The target is a bacterial ACT domain-containing protein.

Target sequence: MATTIRKSAYFSMKTPNRAGQGARLLTGLAAHGVNLLAFTGFPNAGGAQVDFVPYDVTKFTRAARKLGLKISKKKSVFLAQGDDRPGAIAAIFGKLSRAGINVVAMDAVTAGRGRYGAMFWVKPRDVARASRVLRARS

Starting minibinder sequence: MKRDYRARIVRSRLGDSGEVRATMAVYDDDGILAIVSLAVPASEAPLLSDELLRETAEIMLAPRDR

A model of the two together, with the target as the first chain:
Amino acid sequence: MATTIRKSAYFSMKTPNRAGQGARLLTGLAAHGVNLLAFTGFPNAGGAQVDFVPYDVTKFTRAARKLGLKISKKKSVFLAQGDDRPGAIAAIFGKLSRAGINVVAMDAVTAGRGRYGAMFWVKPRDVARASRVLRARS
Amino acid sequence: MKRDYRARIVRSRLGDSGEVRATMAVYDDDGILAIVSLAVPASEAPLLSDELLRETAEIMLAPRDR
């Protein structure tokens, strides 16, 4: 399967601490019917940062308001998947590098059966250009 | 979950920060359904159990199974 790339919305927030906060956030969102494509957690000073990649942006933002979550402005993330072969990730970065676009962060995983998945971020100013260069789905 | 899906977990250590990361992809024949990526200080690495990752993904996908 050739690499496919999708552009999705994501939102960040900080939590007061890590103990049980992730489960409470996710359970609250699920109770409002929110599905998430991705969820990430990072240690940082003063609390854990979490990122949400919802399937439905409007449903997510509505639920977040009802739950009192102090989420960031809408941002963009790229999701890639395809055959897990040598150089698959490097090919993506090669296209971005030739366009002068830096990848701010990436997280990649093999998905089994010779497949991979990756999430990666670019600066907000580069999102539209990265989407065109990578032929990302909207 | 009633769907026929699979999961794959990859673990890594992040540079000099001393953080460890676990990333899980849940997928089916059509592609990736969910990605969980959690990081903790290395001293807390046991918190990134397979159980935690699977439970997290189940909650993320739960509304689909109503």

All structures here are computer models, and every effect on binding is predicted from them rather than measured.

What happens when the binder has aspartate in place of Arg21, methionine in place of Ile32 and threonine in place of Leu38? Arg21 grazes target Gly41, Phe42 and Asp107, Ile32 meets target Gln81, and Leu38 rests on target Phe39.

Prediction: This design comes out behind the starting sequence, which remains the current lead. No reliable bound arrangement emerges, and the blame cannot be assigned to any single change.

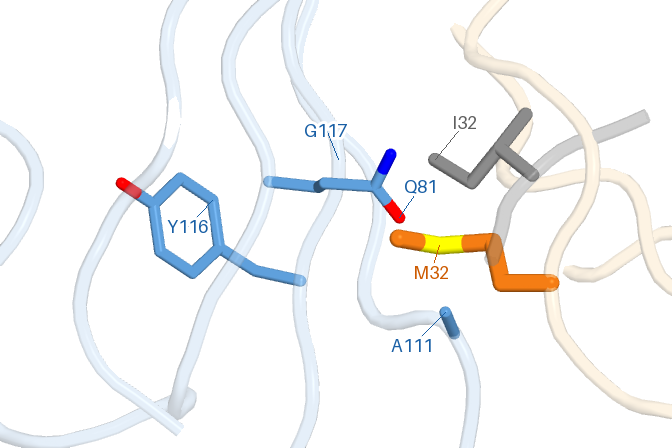
Methionine in place of Ile32, overlaid on the earlier pose, with the old side chain gray, the new one orange and target residues including Gln81 and Ala111 blue. Here and below, any dashes link polar atoms that lie close in one sampled model; a bond that most other predictions lack is treated as absent in the text.

How does the binder fare with isoleucine in place of Val36, a residue of its third strand that only brushes target Phe39?

Prediction: The change is expected to hurt. The binder can no longer be placed with confidence, which valine's marginal contact does not explain.

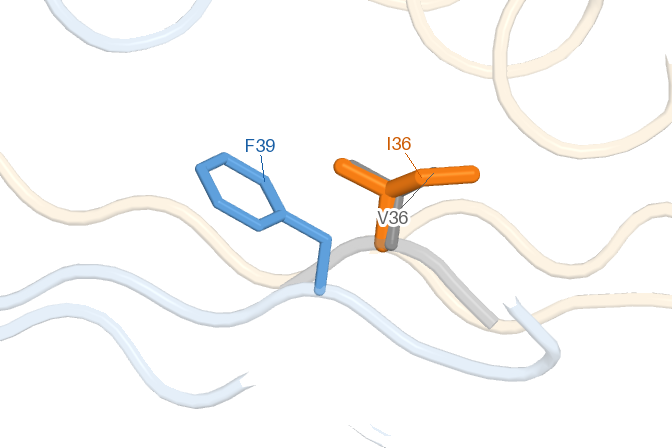
Isoleucine in place of Val36, beside target Phe39.

What about phenylalanine in place of Tyr27, on the binder's second strand? The tyrosine lies against target Ala111 and Gly112 and hydrogen-bonds to the Ala111 backbone.

Prediction: This design comes out ahead and becomes the current lead. Phenylalanine covers the same target residues without the hydrogen bond, suggesting that the ring matters more here than the hydroxyl.

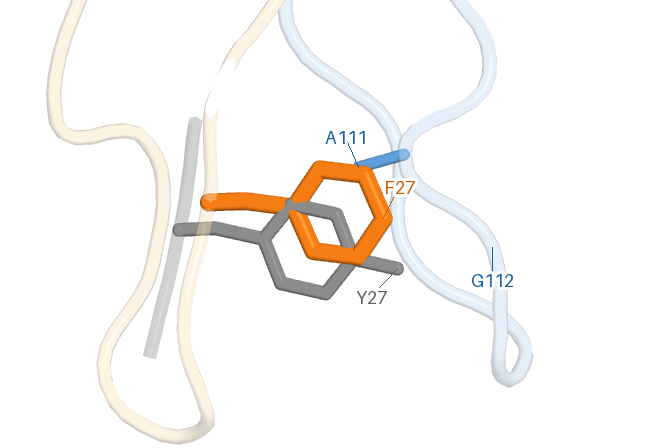
Phenylalanine in place of Tyr27, with target Ala111 and Gly112.

Does valine in place of Ala34 make a difference? This position on the binder's third strand makes only glancing contact with target Leu36 and Leu37.

Prediction: Valine is expected to help, and it is carried forward. Its own contacts stay faint, but binder Arg21 gains a salt bridge to target Asp107, while binder Ile35 and Ile59 reach target Ala38 and Ala23, respectively. The binder's helix loses backbone hydrogen bonds to target Asn35 and Leu36. Valine favors strand conformations, so it may work by steadying the binder's sheet.

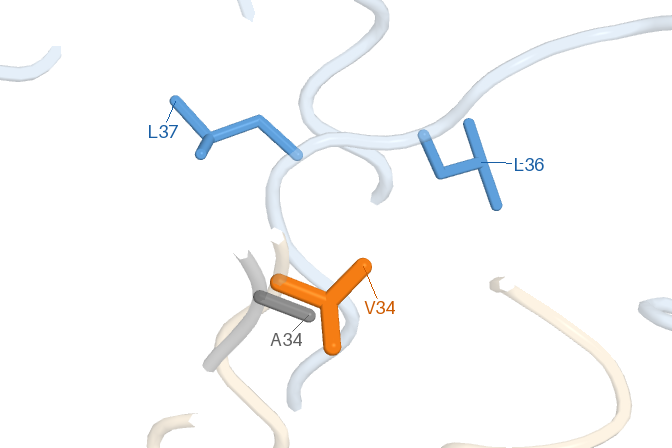
Valine in place of Ala34, near target Leu36 and Leu37.

Suppose the binder takes serine in place of Arg8, glutamate in place of Val10 and tyrosine in place of Phe27: what follows? On its first strand, Arg8 runs along target Val109 to Ala111 and hydrogen-bonds to the Thr110 backbone, while Val10 touches target Val109. Phe27 now rests on target Ala111.

Prediction: The combination comes out ahead and is the new current lead. Ser8 and Glu10 both hydrogen-bond to the backbone of target Thr110, Glu10 still touches Val109, and Tyr27 covers target Ala111 and Gly112. Binder Asp29 also gains a salt bridge to target Arg113. The polar pair may suit this exposed backbone, though no change is tested separately.

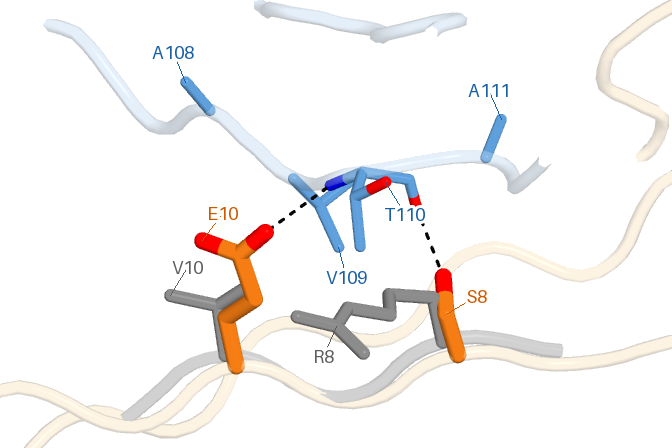
Serine in place of Arg8 and glutamate in place of Val10, along target Ala108 to Ala111.

What comes of valine in place of Glu10, valine in place of Ser12 and glutamine in place of Arg66? Binder Glu10 bonds to the backbone of target Thr110, Ser12 has no lasting target contact, and Arg66 skims target Ala30.

Prediction: This design falls far behind the current lead, with no dependable model of the complex. Losing glutamate's hydrogen bond may contribute, but the other changes could matter as much.

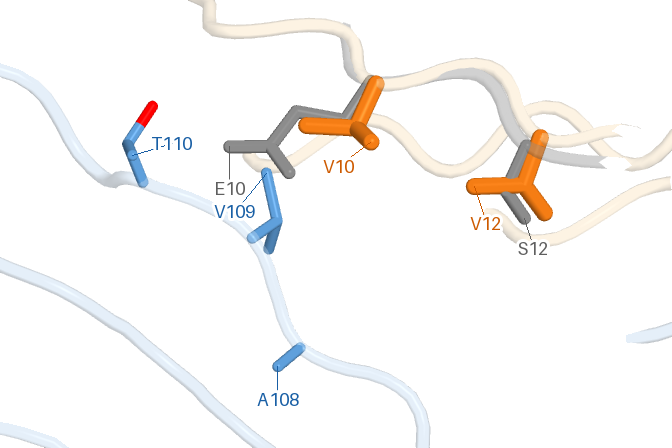
Valines in place of Glu10 and Ser12, with target Ala108, Val109 and Thr110.

How does glutamate in place of Ile59 play out? From the binder's helix, the isoleucine presses against Ala23 and Leu26 on a target helix.

Prediction: It is expected to hurt greatly. Glutamate still touches Leu26 but loses Ala23. A charged group probably pays heavily for shedding water beside this nonpolar patch.

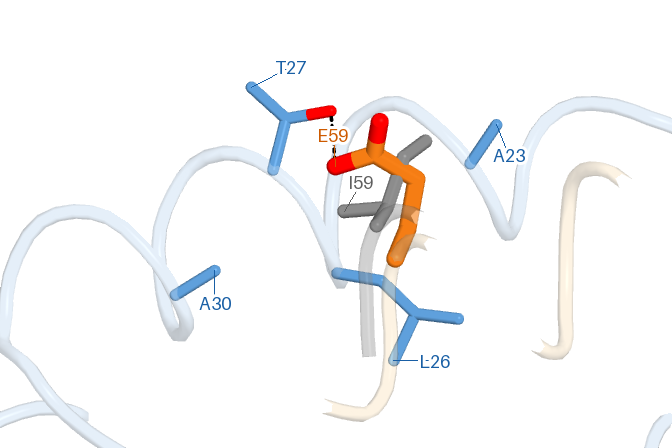
Glutamate in place of Ile59, with target Ala23, Leu26, Thr27 and Ala30.

What is the effect of alanine in place of Arg6, on the binder's first strand? The arginine sits near another positive charge, target Arg113.

Prediction: The design comes out behind. Alanine hardly reaches the target, and despite some new contacts nearby, binder Ser8 and Glu10 no longer sit snugly on target Thr110. Arginine may help position this strand, outweighing any repulsion.

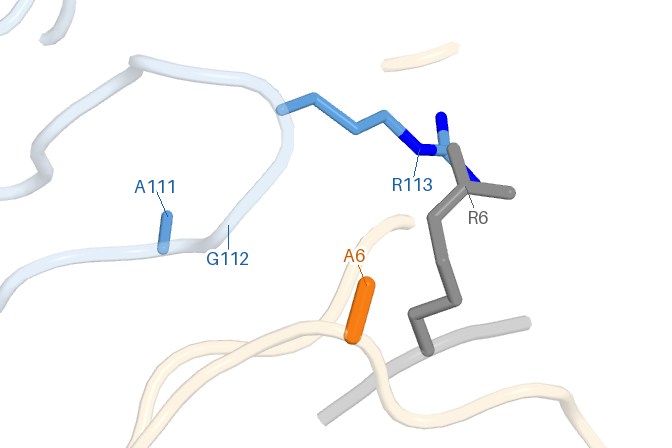
Alanine in place of binder Arg6, near target Ala111, Gly112 and Arg113.

And threonine in place of Ile35? This residue of the binder's third strand pairs its backbone with target Leu37 and Phe39 and leans on target Met119.

Prediction: Threonine leaves the design far behind. The Met119 contact and the bond to Phe39 survive, but the bond to Leu37 goes. A larger, fully nonpolar side chain likely seats the strand better in these hydrophobic surroundings.

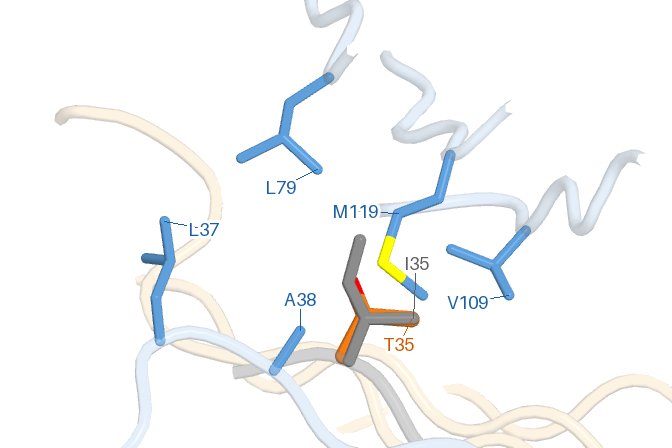
Threonine in place of Ile35, among target Leu37, Ala38, Leu79, Val109 and Met119.

Does it matter if the binder has glutamine in place of Glu44, a loop residue that just reaches target Asn17?

Prediction: The change is expected to hurt. Glutamine finds no consistent partner, and binder Ser8 and Glu10 lose contacts with target Thr110. The loop's own contacts offer no clear explanation.

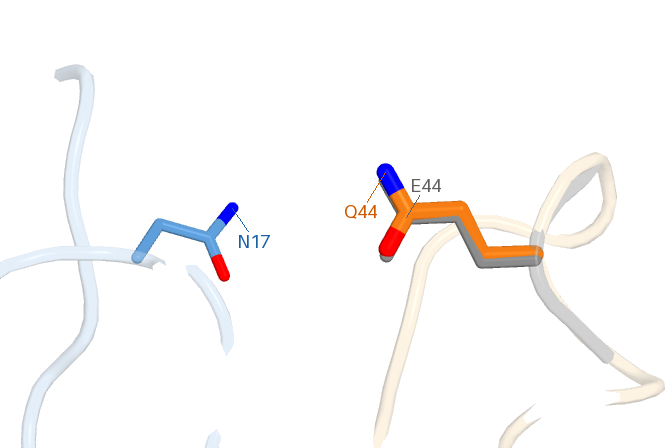
Glutamine in place of Glu44, with target Asn17.

What results from histidine in place of Glu10, arginine in place of Ser37 and glutamate in place of Ala39? Binder Glu10 engages target Val109 and Thr110. Ser37 and Ala39 pair with the target strand from Phe39 to Gly41, and Ser37 also hydrogen-bonds to target Asp107.

Prediction: Together they come out far behind. The backbone pairing holds and Arg37 forms a salt bridge with Asp107, but His10 has no steady hold on the target. That loss, or crowding by the longer side chains, may outweigh the new bridge.

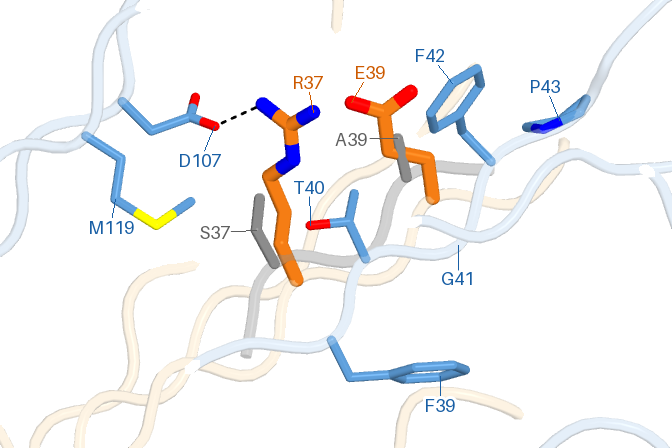
Arginine in place of Ser37 and glutamate in place of Ala39, with target Phe39 to Pro43 and Asp107.

How about serine in place of binder Val36, which has only a light touch on target Phe39?

Prediction: This is expected to hurt badly, and no convincing bound position is found. Since isoleucine also falls behind, valine's particular size and shape may support the binder's own fold beneath the pairing strand.

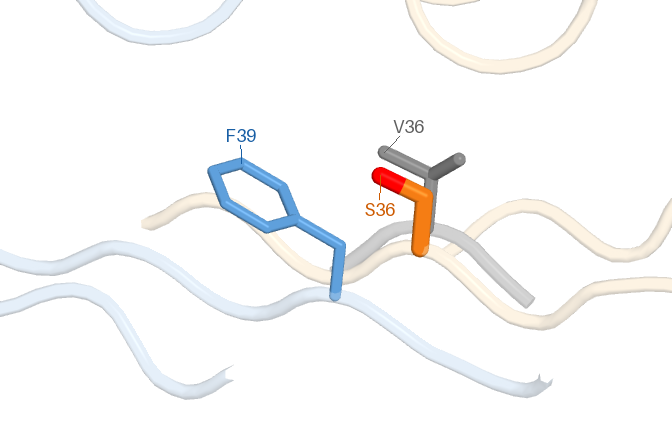
Serine in place of Val36, beside target Phe39.

Where does a design land with tyrosine in place of Glu10, serine in place of Ala25 and valine in place of Ala39? Binder Glu10 bonds to target Thr110, Ala25 touches target Val109, and Ala39 meets target Gly41 and Phe42.

Prediction: It comes out behind. Ser25 adds a hydrogen bond to the target's Thr110 backbone and Val39 extends to target Pro43, but Tyr10 makes no stable contact and binder Ser8 lets go of Thr110. The first strand's lost grip is a plausible cause.

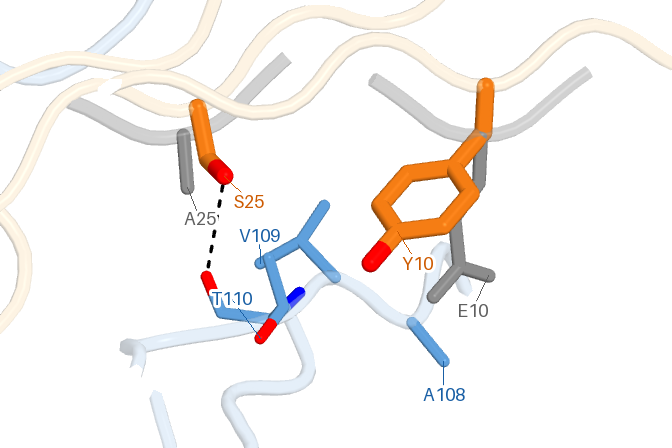
Tyrosine in place of Glu10 and serine in place of Ala25, with target Ala108 to Thr110.

What does tyrosine in place of Arg21 do? From the binder's second strand, the arginine forms a salt bridge with target Asp107.

Prediction: The swap is expected to hurt. Tyrosine keeps no regular contact with the target, and the missing charge pair is the likely cost.

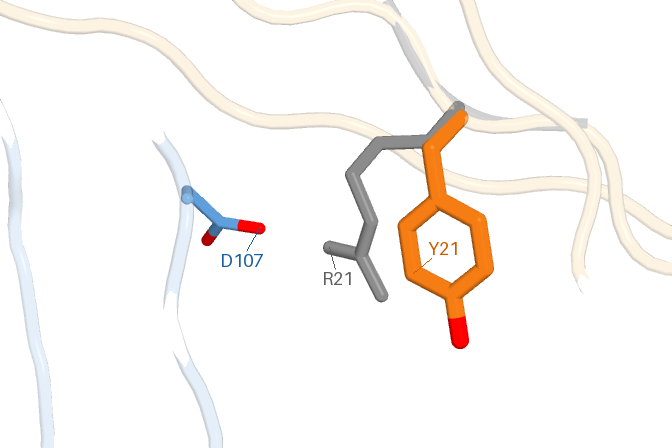
Tyrosine in place of Arg21, with target Asp107.

What if the binder carries phenylalanine in place of Glu10, tryptophan in place of Thr23 and glutamine in place of Pro63? Glu10 and Thr23 both touch target Val109, and Glu10 bonds to target Thr110. Pro63, in the binder's helix, nestles against target Ala30, Gly33 and Val34.

Prediction: The design ends up far behind, without a trustworthy bound structure. Large rings could crowd Val109, but their effect cannot be separated from the loss of proline.

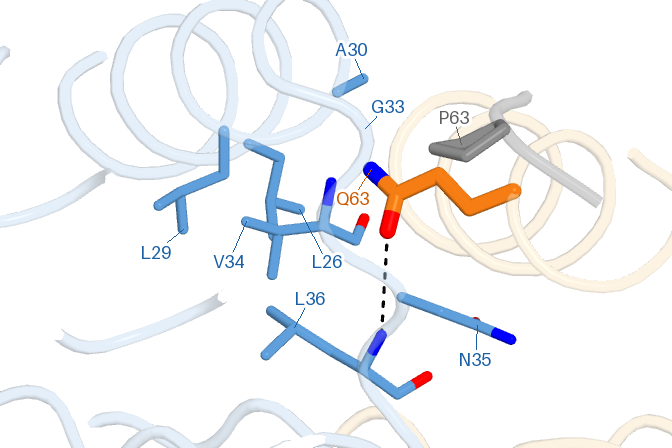
Glutamine in place of Pro63, with target residues including Ala30, Gly33 and Val34.

Is lysine in place of Arg64 of any consequence? Near the end of the binder's helix, the arginine only skirts target Asn35 and Tyr55.

Prediction: Lysine comes out behind. It settles against target Ala30 and Gly33 through Asn35, while binder Pro63 loses Ala30 and Gly33. The new contacts may therefore displace better ones.

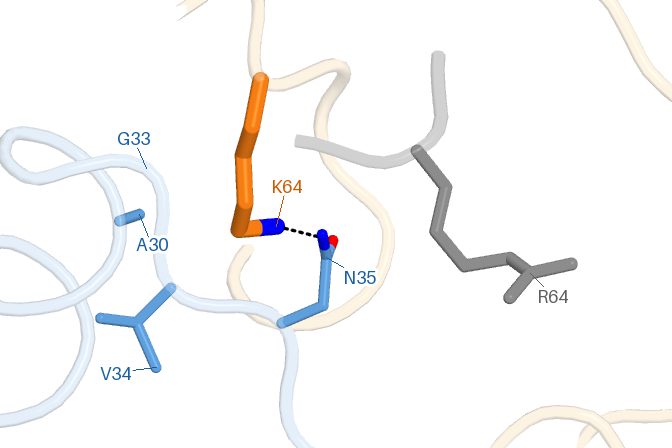
Lysine in place of Arg64, with the old binder overlaid on the new pose beside target Ala30 and Gly33 to Asn35.

How does aspartate in place of Ser37 compare? The binder's serine pairs with the backbone of target Phe39 and Gly41, touches Thr40 and hydrogen-bonds to Asp107.

Prediction: Aspartate is expected to hurt severely, and the binder's placement becomes uncertain. Repulsion from target Asp107 is the likely reason, since a negative charge replaces the hydroxyl that partnered it.

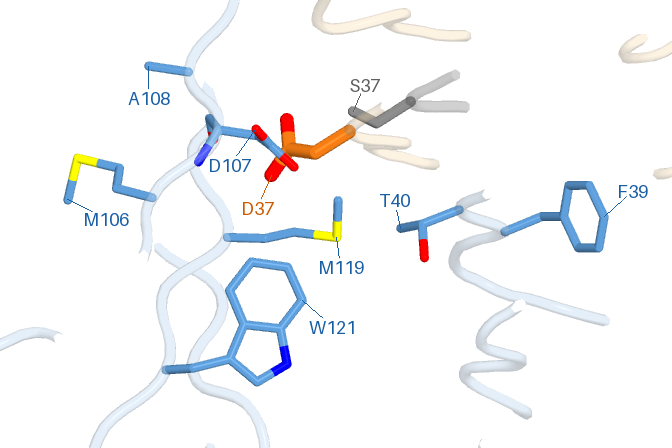
Aspartate in place of Ser37, overlaid on the earlier pose near target Phe39, Thr40 and Asp107.

What happens with glutamine in place of Ile32? On the binder's third strand, the isoleucine fits against target Gln81 and Ala111, and its backbone hydrogen-bonds to Gln81.

Prediction: This design comes out behind. Glutamine hydrogen-bonds to the target's Arg6 and Gln81 and touches its Leu37, but leaves Ala111, and binder Asp29 loses its salt bridge to target Arg113. The added polar bonds apparently do not repay those losses.

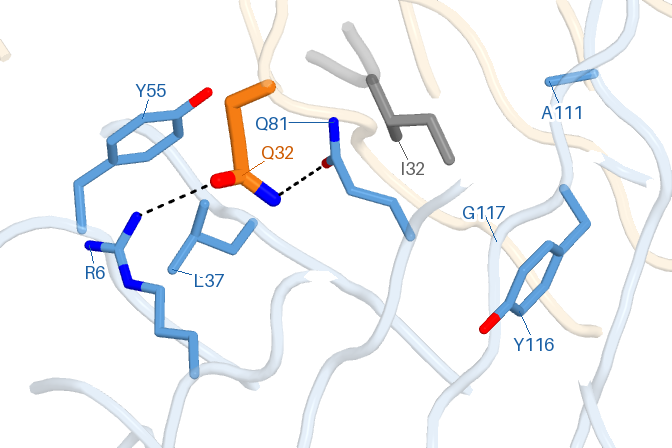
Glutamine in place of Ile32, with target residues including Arg6, Leu37, Gln81 and Ala111.

What about valine in place of binder Tyr27, whose ring lies over target Ala111 and Gly112?

Prediction: Valine puts the design far behind. It scarcely reaches target Gln81 and Ala111, and binder Glu10 loses its hold on target Thr110. Both phenylalanine and tyrosine appear here in leading designs, so a ring is probably needed to span the gap.

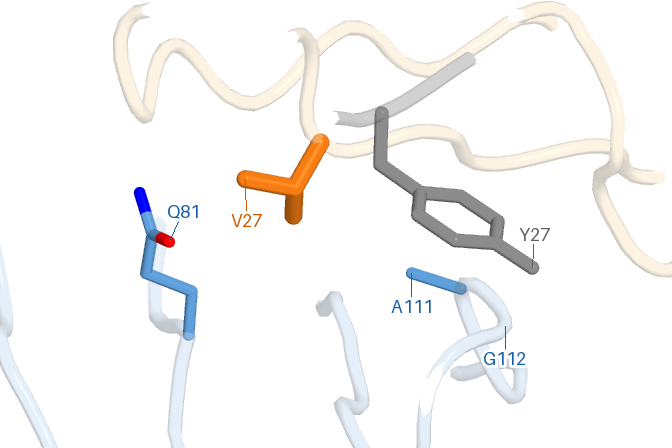
Valine in place of Tyr27, with target Gln81, Ala111 and Gly112.

The best design overall has serine in place of Arg8, glutamate in place of Val10 and valine in place of Ala34, with position 27 back to tyrosine. It comes out far ahead of the start in the prediction, and its interface is modelled with confidence.

Final sequence: MKRDYRASIERSRLGDSGEVRATMAVYDDDGILVIVSLAVPASEAPLLSDELLRETAEIMLAPRDR

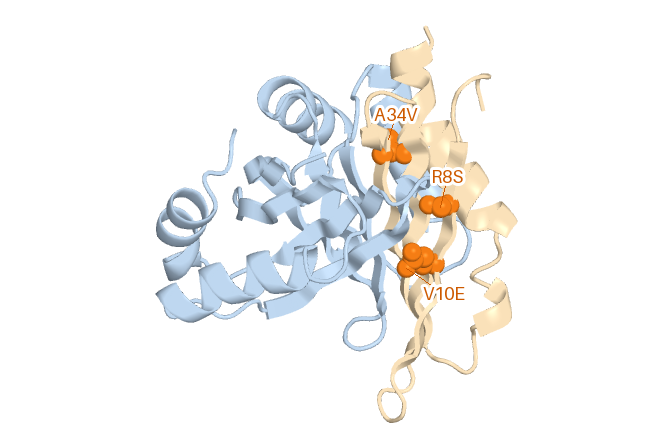
The final complex, with the target pale blue, the binder pale orange and the side chains that differ from the start as orange spheres.

The predictions favor a binder that extends the target's sheet, pairing the backbone of binder Ile35, Ser37 and Ala39 with target Leu37, Phe39 and Gly41. Along that binder strand they prefer hydrophobic isoleucines at 32 and 35, valines at 34 and 36, and a small, neutral hydrogen-bond donor at 37, facing target Asp107. A positive side chain at binder position 21 complements the same aspartate.

Against target Val109 to Gly112, the favored binder offers an aromatic ring at 27, with serine at 8 and glutamate at 10 bonding to the target backbone, although that pair is only tested in combinations. On the binder's helix, position 59 does best nonpolar, while Met60 and Pro63 cover the neighboring target surface.

The predictions argue against negative charge at binder positions 37 or 59, polar replacements at 32, 35 or 36, and a short side chain at 27. They also favor keeping binder Arg6, Glu44 and Arg64 despite their sparse contacts, and avoiding new bonds that come at the expense of existing ones.